# Side-chain swaps in an antibody Fv against dynein light chain roadblock

The target was dynein light chain roadblock from *Diacronema lutheri*.

Target sequence: MSTEIEETVKRLTSFKGVKGLFVINQDGIPIRYTFEPELVTHYAALVHQLVNQTRAIVRELDSTDDLVTLRVRSKNHELIIAPEKEYCMCVVHIPDVTHD

Starting Fv, numbered sequentially along each chain: VH: EVQLVQSGAEVKKPGESLKISCKGSGYTFTNYFIGWVRQMPGKGLEWMGFIHLLIGLSNYAPSFQGQVTISADKSISTAYLQWSSLKASDTAMYYCARHGFSEESSPMDSWGQGTLVTVSS VL: DIQMTQSPSSLSASVGDRVTITCRASQSISSWLAWYQQKPGKAPKLLIYAASKLQSGVPSRFSGSGSGTDFTLTISSLQPEDFATYYCQQDDSLPFTFGQGTKVEIK

The predicted pose of the binder on its target:
Amino acid sequence: MSTEIEETVKRLTSFKGVKGLFVINQDGIPIRYTFEPELVTHYAALVHQLVNQTRAIVRELDSTDDLVTLRVRSKNHELIIAPEKEYCMCVVHIPDVTHD
Amino acid sequence: EVQLVQSGAEVKKPGESLKISCKGSGYTFTNYFIGWVRQMPGKGLEWMGFIHLLIGLSNYAPSFQGQVTISADKSISTAYLQWSSLKASDTAMYYCARHGFSEESSPMDSWGQGTLVTVSS
Amino acid sequence: DIQMTQSPSSLSASVGDRVTITCRASQSISSWLAWYQQKPGKAPKLLIYAASKLQSGVPSRFSGSGSGTDFTLTISSLQPEDFATYYCQQDDSLPFTFGQGTKVEIK
């Protein structure tokens, strides 16, 4: 694992409201994570499917476009999903209503 | 070639809003934290906070929490520093800088040229 | 917050002199300290990271040492272009605080 990913994980996990994060490879396999293995495997599979479908939607609407970031806000938390070429990073975040 | 190019100097009055920018190029901008540093006239450097450009989450030094907003637009590789209501004490030079990744350290290894903000009546 | 105290606040020196600047942290920061040089009207420039690692492109007359709470920047033979203000910064824990700076002036 590169120093960049490890340092990013270290810094983000210290942020207020960040409950955890994981990184998946091009095949949806978790390669770095802060959750229990069974839980992260489930998250990874779902996020991988969501990213692939959302990327396809973006490209269908404009074939020269691409998905940059996906944010899924639910009742209890927010998933911040940031796909890259070789991996995808997902942060589980509980927004702070007093600080945005 | 790593470059951080900041927006031009600003002259403002107290109470006005302001958003200054820092555009990165020559590296994968979204993989790095971009920090902001204040330098008041004749004074030293003060680390204000930073943002992860891909994730979009910010962290602030306590004295700047609630005083400024650090944000980013990933699609144009740009980080921002903004005030909702400027004070005369905000008069300073503001630098952006990239936090690098070297052997478990995060030095500010590339700096913008600075943006002078002058707030006076 | 970790407070960083530099010493001296300013010094006067001649070309060729050996210059030593110290930086003290209010608590242990291991080796996570960087040194920067700033000339008037210019952005800071990274010299040393991780206490002793020389940044690419920085002359070998600059060196750093120390760990824990006490750190030193040394310029072995001062050159005309080295008259500037020098800052330390810890990057061990947030917020990443700077020292107050040391101004190196021509004698």

All structures and binding outcomes described here came from prediction, and none was measured.

## 1. VH Phe50→Met

VH Phe50, in CDR-H2, packed against target Phe15. On evaluation, the mutant was predicted to bind more strongly than the starting Fv, and it became the working design. Met50 touched target Arg11 as well as Phe15, although VH Thr30 lost its hydrogen bond to target Glu84. A flexible chain probably fitted here more easily than a rigid ring.

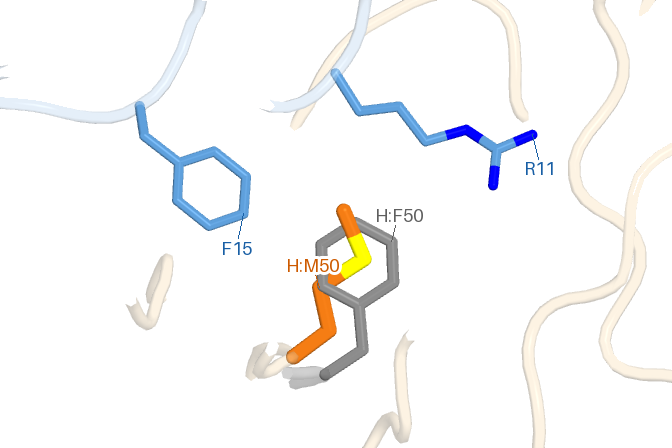
VH Phe50→Met is shown beside target Arg11 and Phe15, with the old side chain gray, the new one orange and target residues blue. Throughout, dashed lines are the polar contacts of just the one model drawn; the text goes by what most predictions agree on, which may be fewer bonds.

## 2. VH Ser106→Thr

VH Ser106, in CDR-H3, hydrogen-bonded to Arg11 on a target helix. The mutant was a keeper, with better predicted binding. Thr106 only grazed Arg11, but the backbone of VL Asp92 gained a hydrogen bond to it. The added methyl group may have helped position the arginine toward VL.

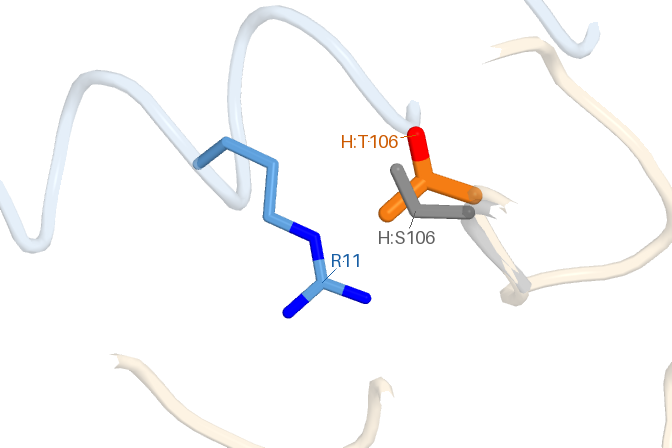
VH Ser106→Thr is shown with target Arg11.

## 3. VH Leu57→Trp

VH Leu57, in CDR-H2, lay against target Phe15 and the strand residues Ile80 and His93. Binding of the mutant was expected to be far weaker than the working design's, so leucine stayed. No reliable pose emerged from which to read contacts. The indole was plausibly too large for the site.

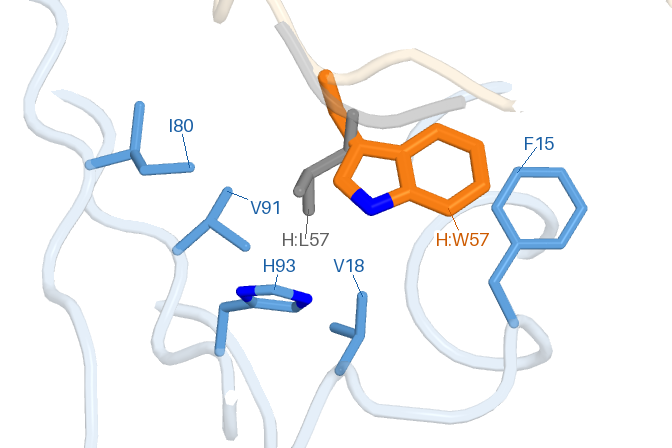
VH Leu57→Trp is shown among target Phe15, Val18, Ile80, Val91 and His93.

## 4. VH Leu57→Lys

This swap replaced the same leucine, with its contacts to target Phe15, Ile80 and His93. The result was a large loss of predicted affinity, and the mutant was discarded. Its placement was again uncertain. Burying a charge among mostly nonpolar groups is costly, so the site probably required both moderate size and hydrophobicity.

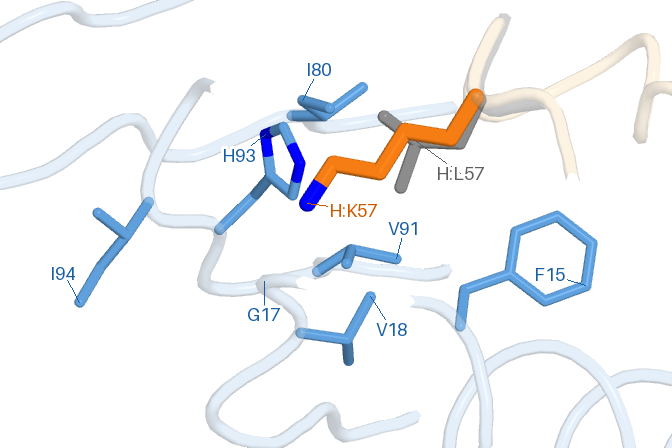
VH Leu57→Lys, laid onto the earlier design's pose, is shown near target Phe15, Ile80, Val91 and His93.

## 5. VH Thr106→Ser / VL Phe96→Gln

VH Thr106 brushed target Arg11, while VL Phe96, in CDR-L3, packed against it. Once these swaps were made, the modelled grip was looser than the working design's, and neither was kept. Ser106 packed on Arg11, but Gln96 made no lasting contact, and the backbones of VL Asp91 and Asp92 lost their hydrogen bonds to the arginine. Either swap could have been responsible.

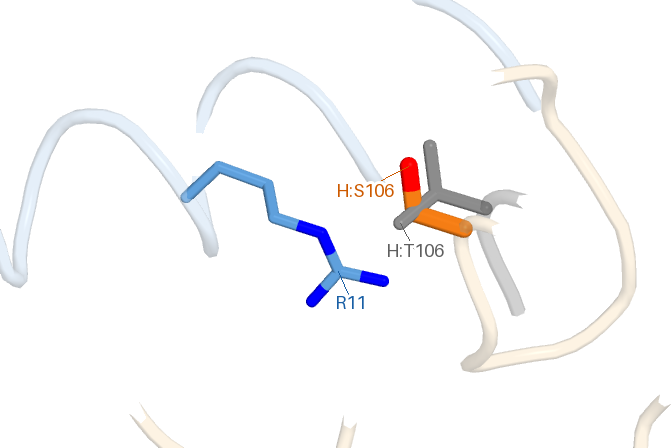
The VH Thr106→Ser swap is shown with target Arg11.

## 6. VH Leu54→Val

VH Leu54, in CDR-H2, rested on target Ala82 and Glu84. According to the prediction, the mutant bound about as well as the working design, which kept leucine. Val54 touched only Ala82, and neighboring VH Ile55 lost its packing on target Leu12 and Met89. The site apparently tolerated a smaller hydrophobe, though the contacts did not explain why these losses cost so little.

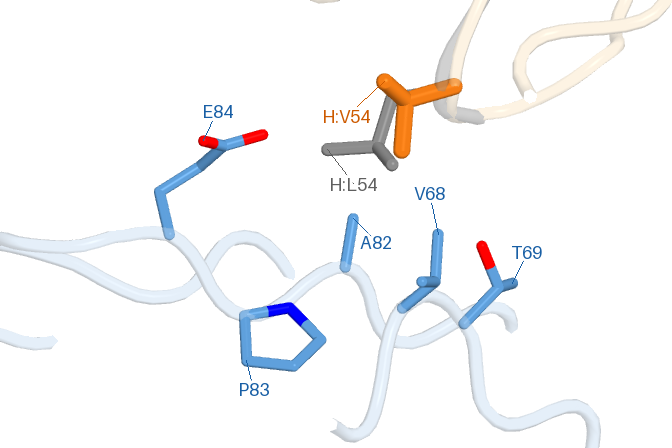
VH Leu54→Val is shown near target Ala82, Pro83 and Glu84.

## 7. VH Met50→Phe

VH Met50, now packing only on target Phe15, was returned to phenylalanine. When evaluated, this mutant was predicted to bind far more weakly than the working design, so methionine remained. Phe50 still touched Phe15, but target Arg11 changed partners, gaining VH Phe101 and Thr106 while losing VL Asp91, Asp92 and Phe96. As in mutant 1, methionine seemed the better fit, perhaps through its effect on the surroundings of Arg11.

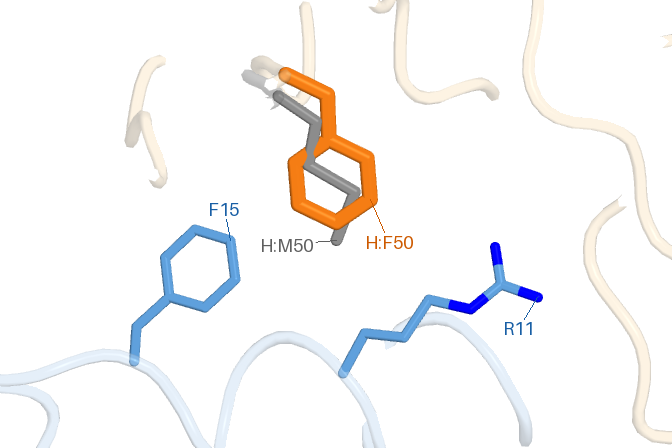
VH Met50→Phe is shown beside target Arg11 and Phe15.

## 8. VH Phe101→Leu / VH Glu104→Asp

In CDR-H3, Phe101 packed on target Glu4 and Glu7, while Glu104 only skimmed target Glu7, Lys10 and Arg11. The mutant was predicted to bind better and was kept as the working design.

Leu101 preserved the packing. Asp104 formed a salt bridge to Lys10 and backbone hydrogen bonds to Glu7 and Arg11, despite lying near the like charge of Glu7. VH Thr106 also settled against Arg11. The loop probably fitted the helix more closely, but neither swap could be credited alone.

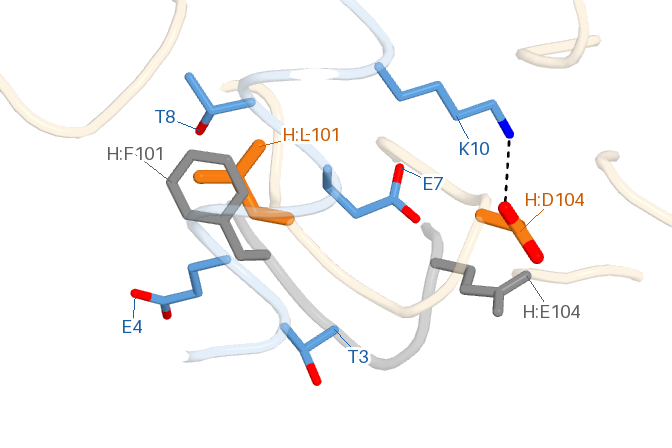
VH Phe101→Leu / VH Glu104→Asp is shown with target Glu4, Glu7, Thr8 and Lys10.

## 9. VH Glu103→His

VH Glu103, in CDR-H3, made glancing contact with target Thr3 and Glu7. Binding of the mutant was expected to be weaker than the working design's, and the swap was dropped. His103 merely brushed Thr3. Removing an acid near Glu7 might have seemed helpful, and the contacts did not account for the loss.

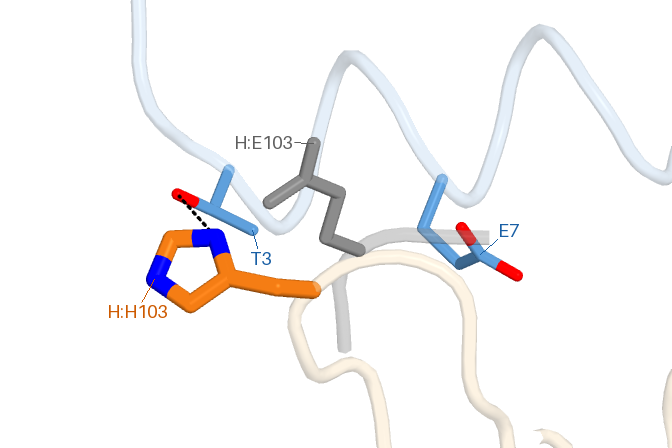
VH Glu103→His is shown near target Thr3 and Glu7.

## 10. VH Leu101→Ser

VH Leu101 lay against target Glu4 and Glu7. The swap brought a loss of predicted affinity and was not adopted. Ser101 packed on target Thr3 and Glu7 and hydrogen-bonded to the Thr3 backbone. VH Asn31 and Tyr32 now touched Glu4, and VH Thr30 regained its bond to target Glu84, but VH Asp104 drew away from Glu7. The new contacts probably could not replace a larger nonpolar side chain covering the helix.

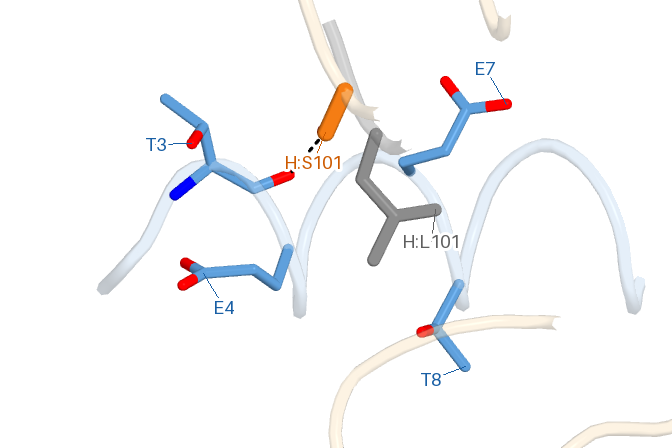
VH Leu101→Ser is shown with target Thr3, Glu4, Glu7 and Thr8.

## 11. VH Glu103→His / VH Thr106→Tyr

VH Glu103 lightly touched target Thr3 and Glu7, and VH Thr106 packed on target Arg11. With these swaps made, the Fv was predicted to hold the target more loosely, so the working design stood.

His103 grazed Glu7, while Tyr106 hydrogen-bonded to Glu7 and packed on Arg11. Framework residue VH Lys74 gained a salt bridge to target Glu84 and a hydrogen bond to the target Val68 backbone, but VL Asp92 lost its bond to Arg11. Because His103 alone had also lowered predicted binding, tyrosine could not be singled out.

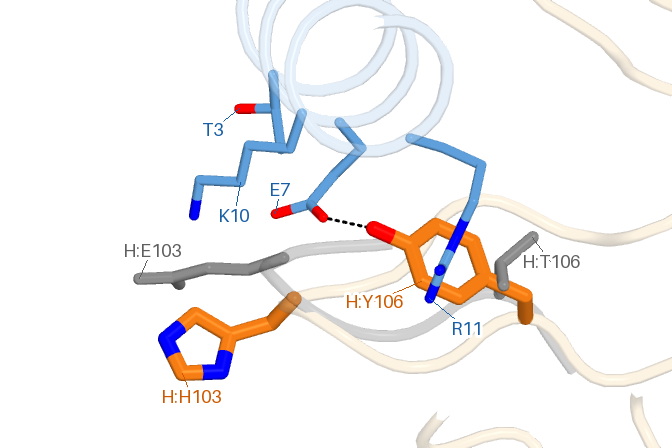
VH Glu103→His / VH Thr106→Tyr is shown with target Thr3, Glu7, Lys10 and Arg11.

## 12. VH Asp104→Gly

VH Asp104 formed a salt bridge with target Lys10 and bonded through its backbone to target Glu7 and Arg11. By prediction, the mutant bound much as the working design did, and aspartate was retained. Gly104 kept only the backbone bond to Glu7. The salt bridge therefore seemed dispensable, perhaps because repulsion from Glu7 had offset it.

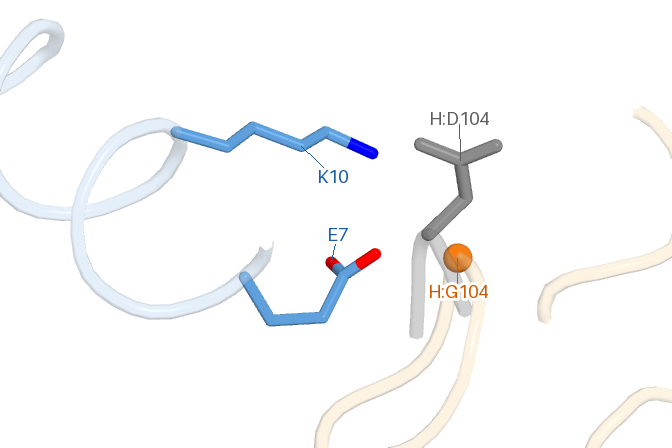
VH Asp104→Gly is shown near target Glu7 and Lys10.

## 13. VH Phe29→Ser

VH Phe29, in CDR-H1, had no persistent contact with the target. Evaluation predicted stronger binding for the mutant, which became the working design.

Ser29 only brushed target Glu84 and Tyr87. However, VH Thr30 now hydrogen-bonded to Glu84 through both backbone and side chain, and VH Asn31 bonded to target Thr8. Removing the ring may have let CDR-H1 shift into a better position. The gain came even though VH Tyr32 lost its bond to target Glu4, and VL Asp91 and Asp92 lost theirs to target Arg11.

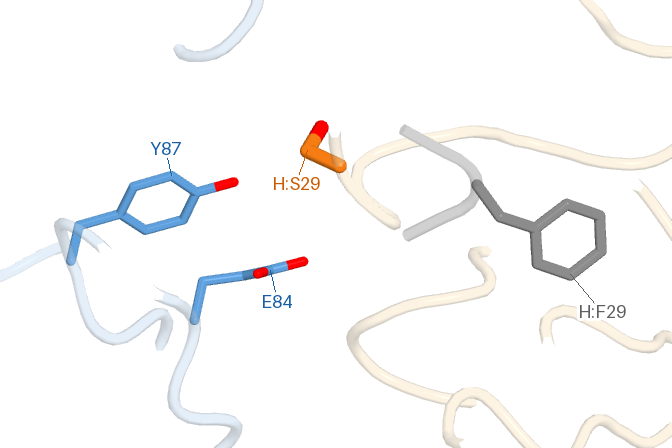
VH Phe29→Ser is shown near target Glu84 and Tyr87, with the old binder laid onto the new pose.

## 14. VL Phe96→Tyr

By this stage, VL Phe96 made no stable contact with the target. The mutant offered neither gain nor loss in predicted binding and was set aside. Tyr96 just reached target Arg11, while VH Gly100 lost its backbone hydrogen bond to that residue. The added hydroxyl apparently found no useful partner.

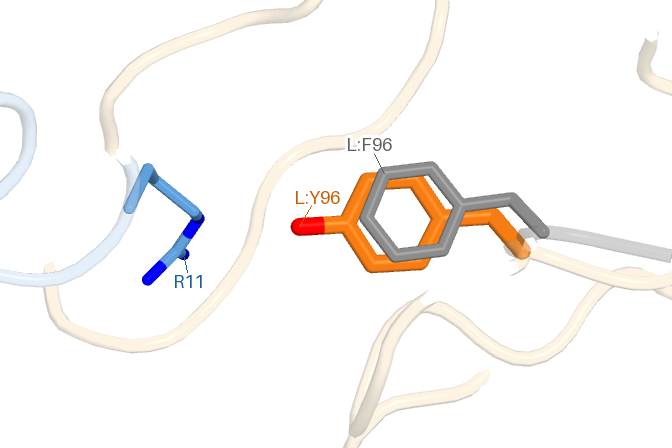
VL Phe96→Tyr is shown with target Arg11.

## 15. VH Glu103→His

In the working design containing VH Ser29, VH Glu103 only grazed target Glu7. Binding of the mutant was expected to be on par with that design's, and glutamate stayed. His103 touched Glu7 just as lightly. The contrast with mutant 9 suggested that the swap's effect depended on the rest of the Fv.

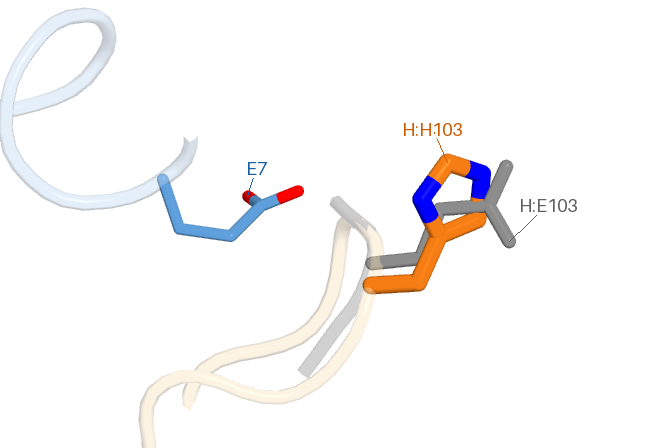
VH Glu103→His is shown beside target Glu7.

## 16. VH Glu103→His / VL Phe96→Tyr

VH Glu103 skimmed target Glu7, and VL Phe96 had no regular target partner. Together the swaps left predicted affinity about level, and neither was carried forward. His103 hydrogen-bonded to Glu7 and Tyr96 brushed target Arg11, but VH Gly100 and Ser102 lost their backbone bonds to Arg11. These changes may have cancelled out.

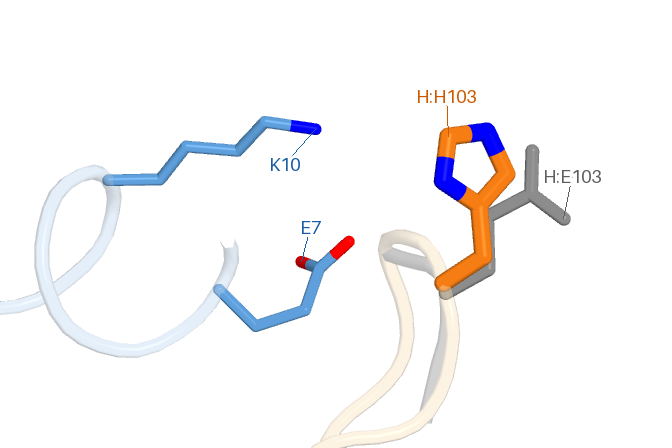
The VH Glu103→His swap is shown near target Glu7 and Lys10.

## The final design and what the target wants

The best design was mutant 13, which carried VH Phe29→Ser / Phe50→Met / Ser106→Thr / Phe101→Leu / Glu104→Asp and an unchanged VL. It was predicted to bind far better than the starting Fv, with a confidently modelled interface.

Final sequence: VH: EVQLVQSGAEVKKPGESLKISCKGSGYTSTNYFIGWVRQMPGKGLEWMGMIHLLIGLSNYAPSFQGQVTISADKSISTAYLQWSSLKASDTAMYYCARHGLSEDSTPMDSWGQGTLVTVSS VL: DIQMTQSPSSLSASVGDRVTITCRASQSISSWLAWYQQKPGKAPKLLIYAASKLQSGVPSRFSGSGSGTDFTLTISSLQPEDFATYYCQQDDSLPFTFGQGTKVEIK

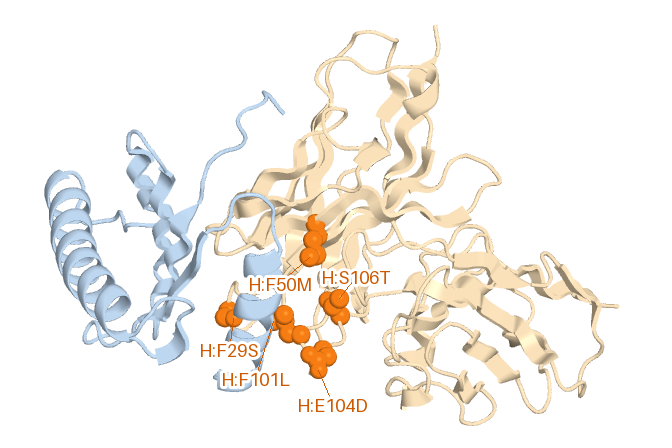
The whole final complex is shown with the target pale blue, the binder pale orange and the side chains that differ from the start as orange spheres.

The predictions favored a hydrophobic center. VH Phe33, His52, Leu54, Ile55 and Leu57 covered a target surface that included Leu12, Phe15, Ile80, Ala82, Met89 and Val91, with VL Leu94 also touching Phe15. Of the side chains tried, leucine suited VH 57 and flexible methionine suited VH 50, while VH 54 accepted leucine or valine.

Along the target helix, the predictions favored a nonpolar side chain at VH 101, against Glu4 and Glu7, and threonine at VH 106. Target Arg11 was held by backbone hydrogen bonds from VH Gly100, Ser102 and Ser105. In CDR-H1, a small serine at VH 29 was preferred, with Thr30 and Asn31 bonding to target Glu84 and Thr8.

The swaps to avoid, by prediction, were tryptophan or lysine at VH 57, phenylalanine at VH 50 and serine at VH 101. Histidine at VH 103 and tyrosine at VL 96 brought no predicted benefit, and the salt bridge from VH 104 to target Lys10 appeared optional.